# Mutating a minibinder against S-adenosylmethionine decarboxylase

The target is S-adenosylmethionine decarboxylase from unclassified Candidatus Peribacteria.

Target sequence: MTPKPSAFALLHQVFVLDAYLKRRVPTARANALVRSLVTDLLKTLHMRELGPLRVYPATDPRAPGWSFLQPITTSHVSGHYFDCEDGSPHIRIDIYSCATVQWRKAISALHKHLSLGEWRATFIDRQIDDTSAERLVLDIRGKGTTVLDEYKLSVQNRSLYGSKRSAHASA

Starting binder sequence: MSEKEKKELNQLINNLNIAADQIKILAKALPEYIKELQEKTKSPEEFEKKLEKYLADLEEDIKGIKEDAEEDVEDFLKKVQ

The predicted pose of the binder on its target:
Amino acid sequence: MTPKPSAFALLHQVFVLDAYLKRRVPTARANALVRSLVTDLLKTLHMRELGPLRVYPATDPRAPGWSFLQPITTSHVSGHYFDCEDGSPHIRIDIYSCATVQWRKAISALHKHLSLGEWRATFIDRQIDDTSAERLVLDIRGKGTTVLDEYKLSVQNRSLYGSKRSAHASA
Amino acid sequence: MSEKEKKELNQLINNLNIAADQIKILAKALPEYIKELQEKTKSPEEFEKKLEKYLADLEEDIKGIKEDAEEDVEDFLKKVQ
């Protein structure tokens, strides 16, 4: 007998990373590097491709860089590299899955391919309803593979009827 | 060795292993790029020009990995003195 799928359906997680890089990734190297990075990242996170990886070079010369989109069977991975003229290259990466996102492992994989400098990230358990009292949101800062700060933000799920359905009966 | 020195040494070893992995990734990517170049270029001159640019970028990346490793060793030595 297979387990009920309800636990799988309740778990939706997103990890948003904003990171300076120690080294530039020029457009000529983007295709090969991103393919290697995404292959390693998906293997590390136990995710599977749904469709082809797409890599798009920037078309506006004021914001040189590139982007990638990787659909996975449980949602997607995407990123945007900015090759700023003032010498501070950075990347913005989004990982969304309807399964567990092991973000510490994701950081390790990304660092091997991109050489992360200082970074900030947000981790969110996503919810549609108020079946739990609060949503987990983490505000995370790091450098390379080292997590410097990790703060749990308490985001209360609001009930339409105030402080739980037990509190306000008058007899 | 003290617990502080052991902790710092373990961090250095981890960082050097990361540098080794970064070099492996760059080495794996080179033959993949050569195949792409062979398929897409129309002339020996175009192939040489693009390969030369790629190899120059690769040299810069390897230099950066080496410099990062040297900084990690220097930082370790300062912390254990």

Every structure and binding outcome here is computed rather than measured.

## Ile65→Val

I'm tempted to drop Ile65→Val from the panel. Would that mean missing a better predicted binder?

No, it is predicted to bind about as well as the starting design, which remains the working design. Ile65, in the binder's second helix, only grazes the target's Arg23. Valine, one carbon smaller, does the same.

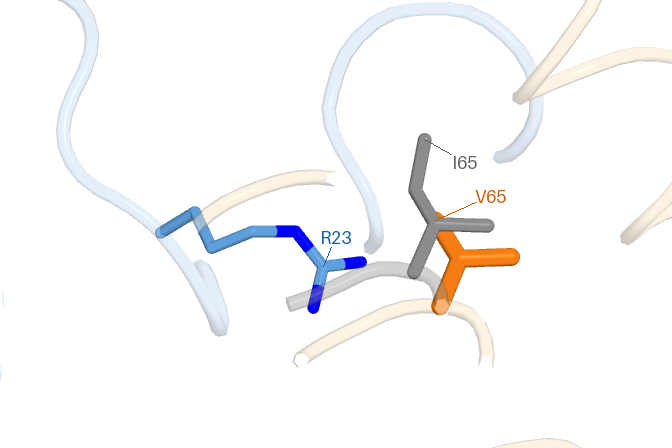
Ile65→Val beside the target's Arg23, with the old side chain gray, the new one orange and target residues blue. In every panel, a dashed line is a polar contact in that particular model; some don't hold up in repeat predictions, and the text doesn't count them.

## Tyr54→Glu

How would you characterise the predicted outcome of Tyr54→Glu?

Binding is essentially unchanged, so tyrosine stays. In the second helix, Tyr54 rests against the target's Arg29. Glutamate forms a salt bridge with that arginine instead, and the binder's Tyr33 gains contact with the target's Ala28. The new interactions may simply offset the loss of the ring.

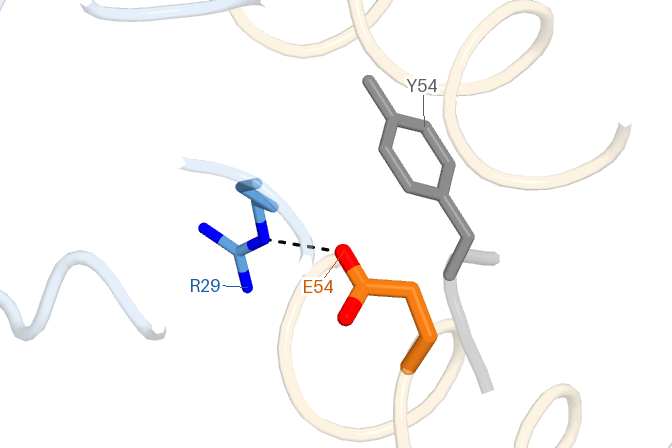
Tyr54→Glu with the target's Arg29.

## Ile65→Asp

True or false: Ile65→Asp strengthens predicted binding.

False; it weakens it, and the mutation is set aside. Aspartate might seem a natural partner for the target's Arg23, but the variant cannot be placed reliably on the target. Since valine is tolerated here, the binder may need a nonpolar residue at 65 for its own folding.

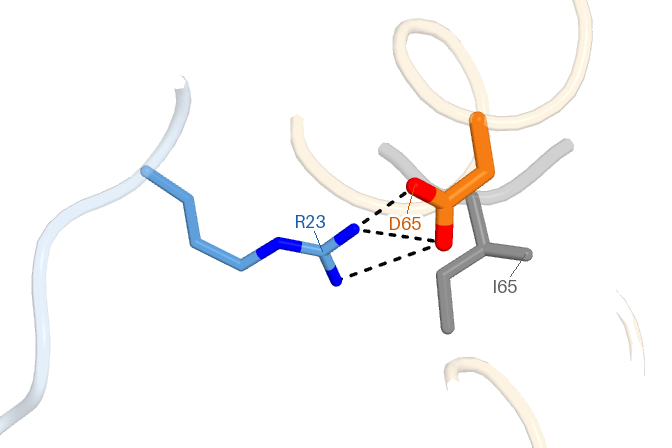
Ile65→Asp near the target's Arg23.

## Ala27→Phe/Ala29→Leu

Would leaving out Ala27→Phe/Ala29→Leu mean missing a better binder?

Yes, predicted binding improves greatly, and this becomes the working design. Neither alanine, both in the first helix, has a lasting contact with the target. Phe27 has none either, but Leu29 nestles against the target's Arg29, Ala32 and Leu33. The binder's Leu26 also reaches the target's Arg29, and its Tyr33 and Tyr54 reach the target's Ala28, while a backbone hydrogen bond from binder Gly64 to target Arg23 is lost.

Leucine covering a largely nonpolar patch is a plausible explanation, although this variant cannot divide the credit between the two mutations.

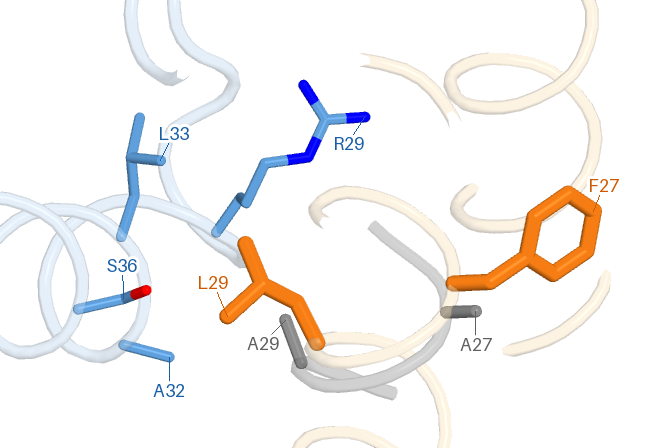
Ala27→Phe/Ala29→Leu with the target's Arg29, Ala32, Leu33 and Ser36.

## Ile25→Phe/Leu29→Glu

What is the expected effect of Ile25→Phe/Leu29→Glu on binding?

It is severely impaired, and neither mutation is kept. In the first helix, Ile25 lies against the target's Lys112 and His113, and Leu29 against its Arg29, Ala32 and Leu33. The variant has no dependable bound arrangement. The bulky ring could crowd the first site, the charge could be unwelcome at the second, or both.

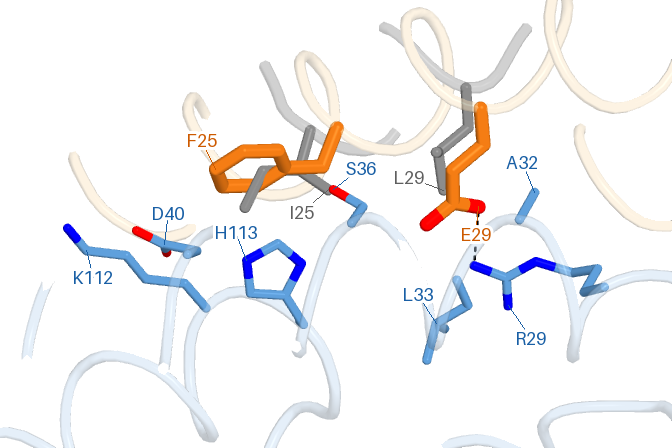
Ile25→Phe/Leu29→Glu with target residues including Arg29, Ala32, Leu33, Lys112 and His113.

## Leu26→Ile/Gly64→Glu

True or false: Leu26→Ile/Gly64→Glu is predicted to tighten binding.

False; it gets weaker, so the working design stands. In the first helix, Leu26 touches the target's Arg29, and isoleucine loses that contact. In the second, Gly64 skims the target's Arg23, and glutamate only skims Lys22 and Arg23, forming no salt bridge. The binder's Leu29 also loses the target's Arg29, and both Tyr33 and Tyr54 lose the target's Ala28. That patch seems to loosen, though either mutation could be responsible.

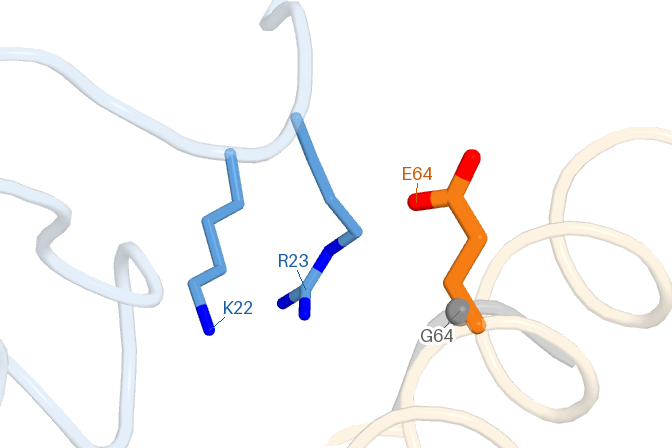
Gly64→Glu with the target's Lys22 and Arg23.

## Ile18→Met

I'm tempted to skip Ile18→Met. Would I miss a better binder?

Yes, it is predicted to bind better and joins the working design. At this stage Ile18, in the first helix, leans on the target's Thr145. Methionine lies against the target's His111 and Lys112 instead. Its longer, flexible side chain probably fits well along the histidine ring and the lysine's hydrocarbon stem.

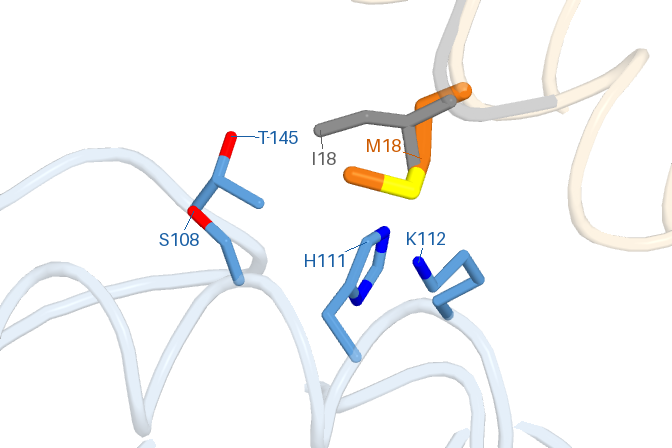
Ile18→Met with the target's Ser108, His111, Lys112 and Thr145.

## Asp57→Val

How does Asp57→Val affect computed binding?

It impairs it, so aspartate stays. Asp57, in the second helix, sits against the target's Pro26. Valine gives up that contact and just brushes the target's Arg29. It also removes a negative charge near an arginine and is less suited to a helix than leucine or alanine, though the lost contact and charge are the likelier causes.

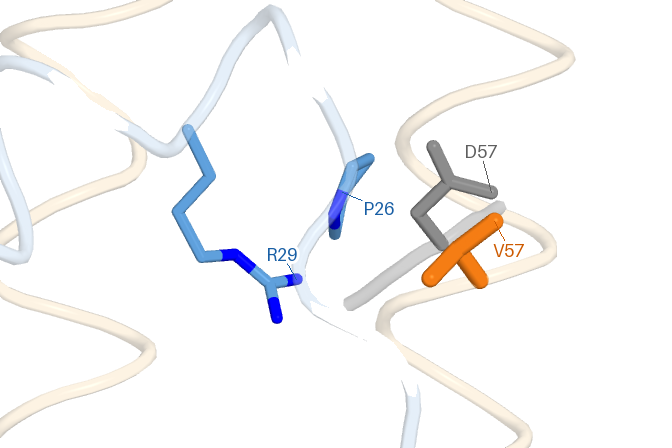
Asp57→Val with the target's Pro26 and Arg29.

## Gln22→Trp/Tyr33→Leu

True or false: Gln22→Trp/Tyr33→Leu improves predicted binding.

False; it becomes far weaker, and both mutations are discarded. Gln22, in the first helix, hydrogen-bonds to the target's His111, including its backbone, and to Ser115, while lying against Lys112. Farther along that helix, Tyr33 touches the target's Ala28. No trustworthy complex emerges for the variant. Tryptophan may be too bulky for the glutamine's polar niche, but losing the tyrosine could also matter.

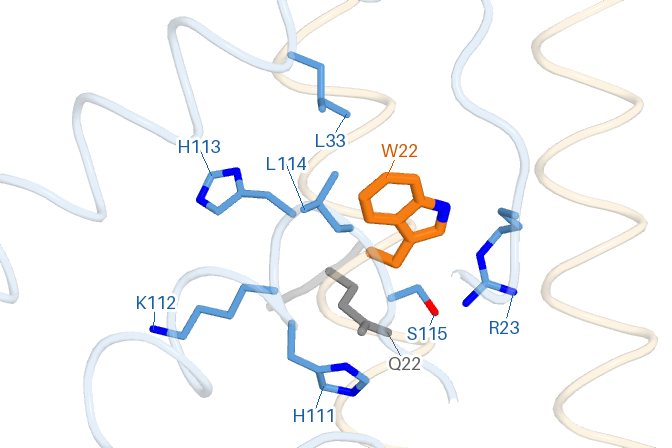
Gln22→Trp with target residues including His111, Lys112 and Ser115.

## Gln22→Asn

If I drop Gln22→Asn from the panel, do I lose a better binder?

No, drop it; predicted binding declines sharply. Asparagine keeps the hydrogen bond to the target's Ser115, but bonds to the backbone of Lys112 instead of to His111, and no longer lies snugly against the lysine. It has glutamine's amide on a chain one carbon shorter, which suggests that reach matters here.

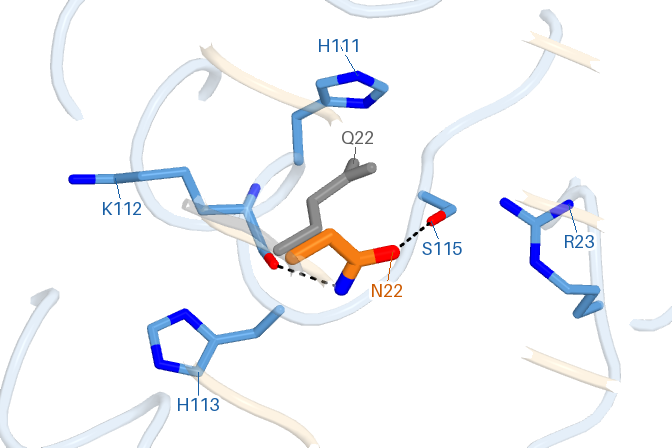
Gln22→Asn with target residues including His111, Lys112 and Ser115.

## Lys24→Glu/Lys49→Glu

How would you describe the predicted outcome of Lys24→Glu/Lys49→Glu?

Binding is impaired, and both lysines stay. Position 24 in the first helix and position 49 in the second make no persistent contact with the target before or after, so contacts do not explain the result. Reversing two charges might disturb the binder's own electrostatic balance.

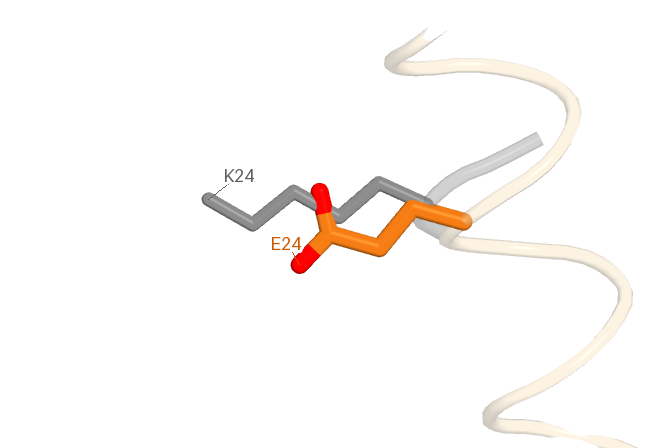
Lys24→Glu, with no target residue close enough to be drawn.

## Pro31→Val

True or false: Pro31→Val strengthens modelled binding.

True, it improves, and valine enters the working design. Neither residue at this first-helix position holds a contact with the target, so the interface offers no direct explanation. Proline lacks the backbone hydrogen that helices use for bonding, and replacing it may steady the stretch carrying the binder's Leu29 and Tyr33.

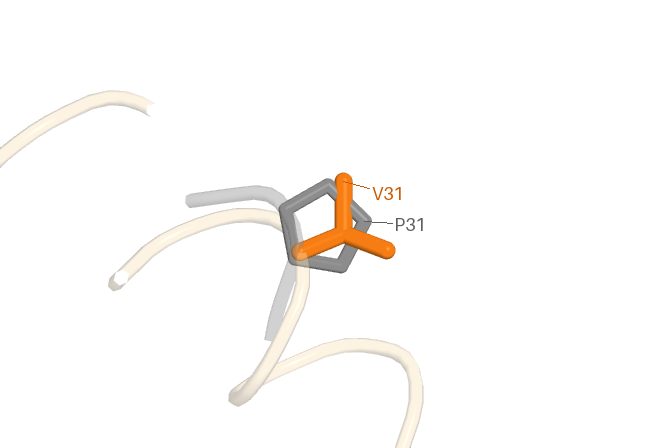
Pro31→Val, with no target residue near enough to appear.

## Leu29→Thr

I'm inclined to leave out Leu29→Thr. Would that cost me a better binder?

No, predicted binding falls steeply, so leucine stays. Of the target residues that leucine covers, threonine keeps Ala32 and loses Arg29 and Leu33. The binder's Tyr54 and Asp57 also lose the target's Ala28 and Pro26, respectively. This single mutation shows that position 29 matters in its own right, probably because a short, polar side chain cannot fill the patch.

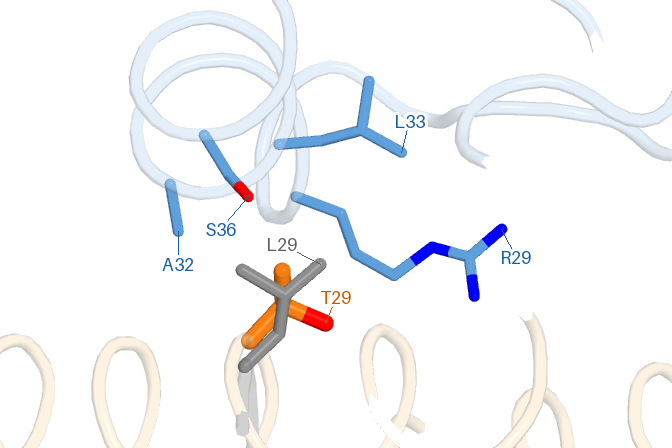
Leu29→Thr with the target's Arg29, Ala32, Leu33 and Ser36.

## Gln11→Asp/Gln22→Glu

What is the computed binding outcome of Gln11→Asp/Gln22→Glu?

Binding is impaired, and the pair is not kept. Early in the first helix, Gln11 has a glancing contact with the target's Thr146, which aspartate lacks. Glu22 retains the target's Lys112 and Ser115 and gains a salt bridge with Arg23, but loses the bonds to His111. Binder Met18 picks up target Thr145, while binder Asp68 loses its close fit against target Lys22.

A charged glutamate cannot donate a hydrogen bond as glutamine does, which may outweigh the new salt bridge, though Asp11 could share the blame.

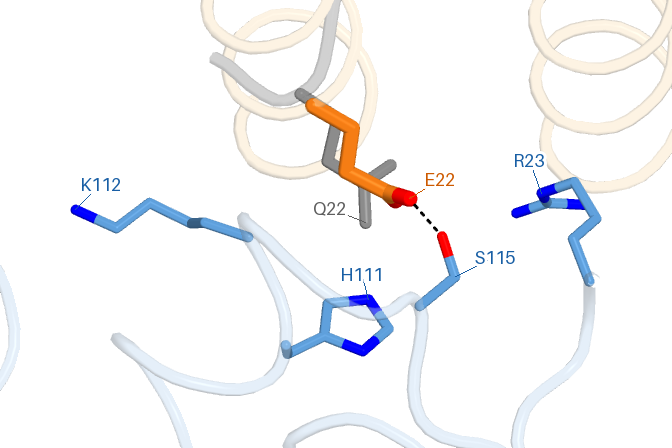
Gln22→Glu with the target's Arg23, His111, Lys112 and Ser115.

## Asp61→Gln

True or false: Asp61→Gln is expected to strengthen binding.

False; predicted binding weakens, and aspartate is retained. Asp61, in the second helix, rests against the target's Arg23 and forms a salt bridge with its Arg29. Neutral glutamine keeps only the first contact. The binder's Leu29 also loses that Arg29, and Tyr33 loses the target's Ala28. The salt bridge may therefore help hold the arginine in place for its other partners.

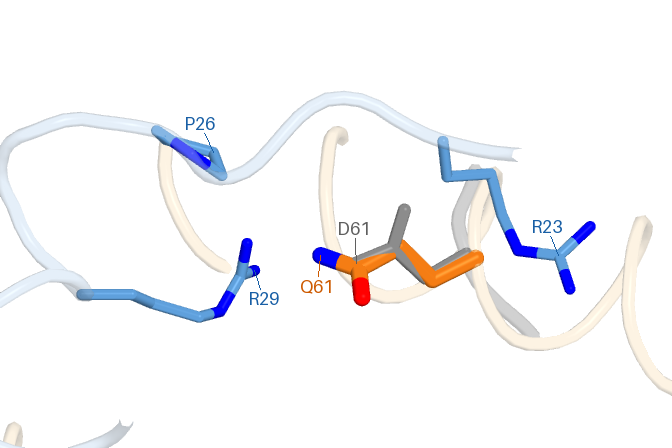
Asp61→Gln with the target's Arg23, Pro26 and Arg29.

## Gln22→Ala/Glu32→Asn

Would dropping Gln22→Ala/Glu32→Asn mean passing over a better binder?

No, drop it; it is predicted to bind far more weakly. Alanine loses all of Gln22's hydrogen bonds and only grazes the target's Lys112. In the same helix, Asn32 loses the faint contact Glu32 has with the target's Ala32. Binder Met18 trades target Lys112 for Thr145, and binder Tyr54 loses target Ala28. The missing hydrogen bonds are the likelier cause, but the two mutations are not separated here.

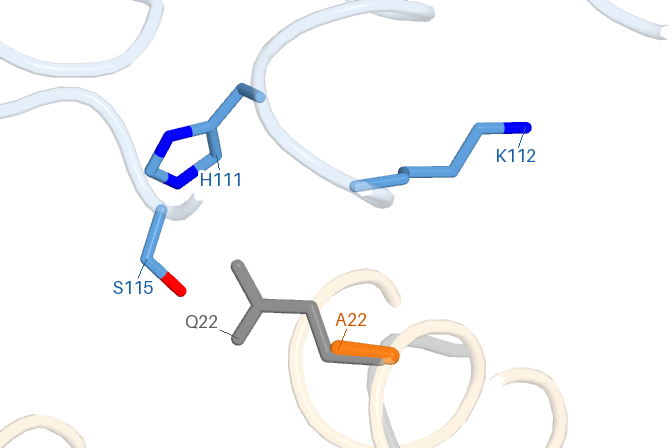
Gln22→Ala with the target's His111, Lys112 and Ser115.

## Leu29→Glu/Ile34→Val

How would you characterise predicted binding with Leu29→Glu/Ile34→Val?

It is heavily impaired, so the working design stands. Glu29 keeps the target's Leu33 but loses its Arg29 and Ala32. Position 34, also in the first helix, has no stable target contact with either side chain. The binder's Tyr33 and Tyr54 lose the target's Ala28, and Asp57 loses its Pro26. A charge on this nonpolar patch is probably costly, although Glu29 is never tested alone.

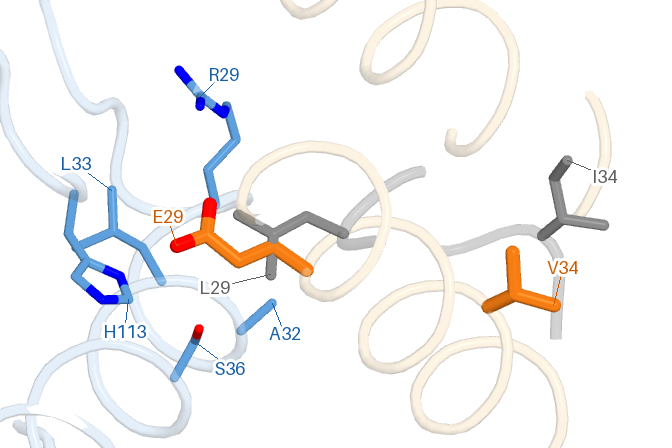
Leu29→Glu/Ile34→Val with target residues including Arg29, Ala32 and Leu33.

## Gln22→Lys

True or false: Gln22→Lys strengthens predicted binding.

False; it is essentially unchanged, and glutamine stays. Lysine hydrogen-bonds to the target's His111 and Ser115 and lies against both, as well as Lys112. However, it loses the bond to His111's backbone and brings a positive charge close to the target's Arg23, with which the binder's Asp61 loses contact. A long hydrogen-bond donor seems to suit the site, with gains and losses roughly cancelling.

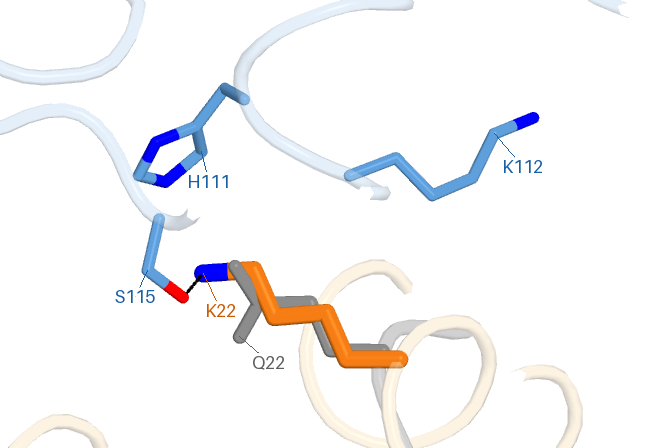
Gln22→Lys with the target's His111, Lys112 and Ser115.

## The resulting design

The best design carries Ile18→Met/Ala27→Phe/Ala29→Leu/Pro31→Val. It is predicted to bind far better than the starting design, with a confidently modelled interface.

Final binder sequence: MSEKEKKELNQLINNLNMAADQIKILFKLLVEYIKELQEKTKSPEEFEKKLEKYLADLEEDIKGIKEDAEEDVEDFLKKVQ

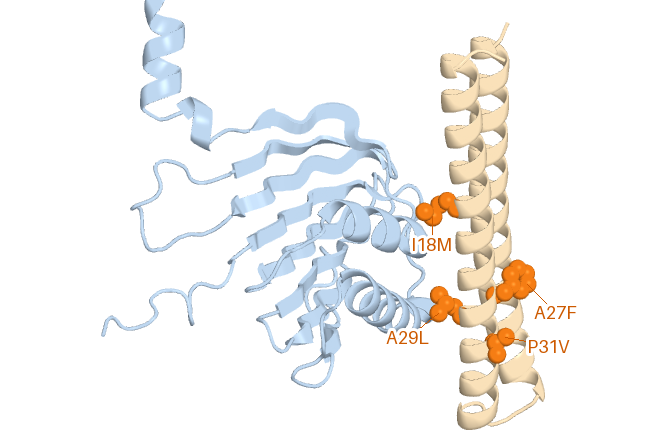
The whole final complex, with the target pale blue, the binder pale orange and side chains that differ from the start shown as orange spheres.

## What does this target want from a binder?

Around the target's His111, Lys112, His113 and Ser115, the predictions favor a long hydrogen-bond donor at binder position 22. Glutamine and lysine both serve, while the shorter asparagine does not. Methionine is preferred to isoleucine at 18, and the binder's Asp21 and Ile25 complete this patch.

Around the target's Ala28, Arg29, Ala32 and Leu33, they favor a sizeable nonpolar side chain such as leucine at binder position 29, supported by Leu26, Tyr33 and Tyr54.

On the second helix, they favor keeping the aspartates: Asp57 against the target's Pro26 and Asp61 paired with its Arg29. Asp68, never mutated, forms salt bridges with the target's Lys22 and Arg23. Away from the interface, valine is preferred to proline at 31.

The predictions argue against short or polar residues at 29, shortening 22, neutralising 61, placing aspartate at 65 and reversing the charges at 24 and 49 together. Extra negative charge brings no automatic gain, even beside the target's arginines.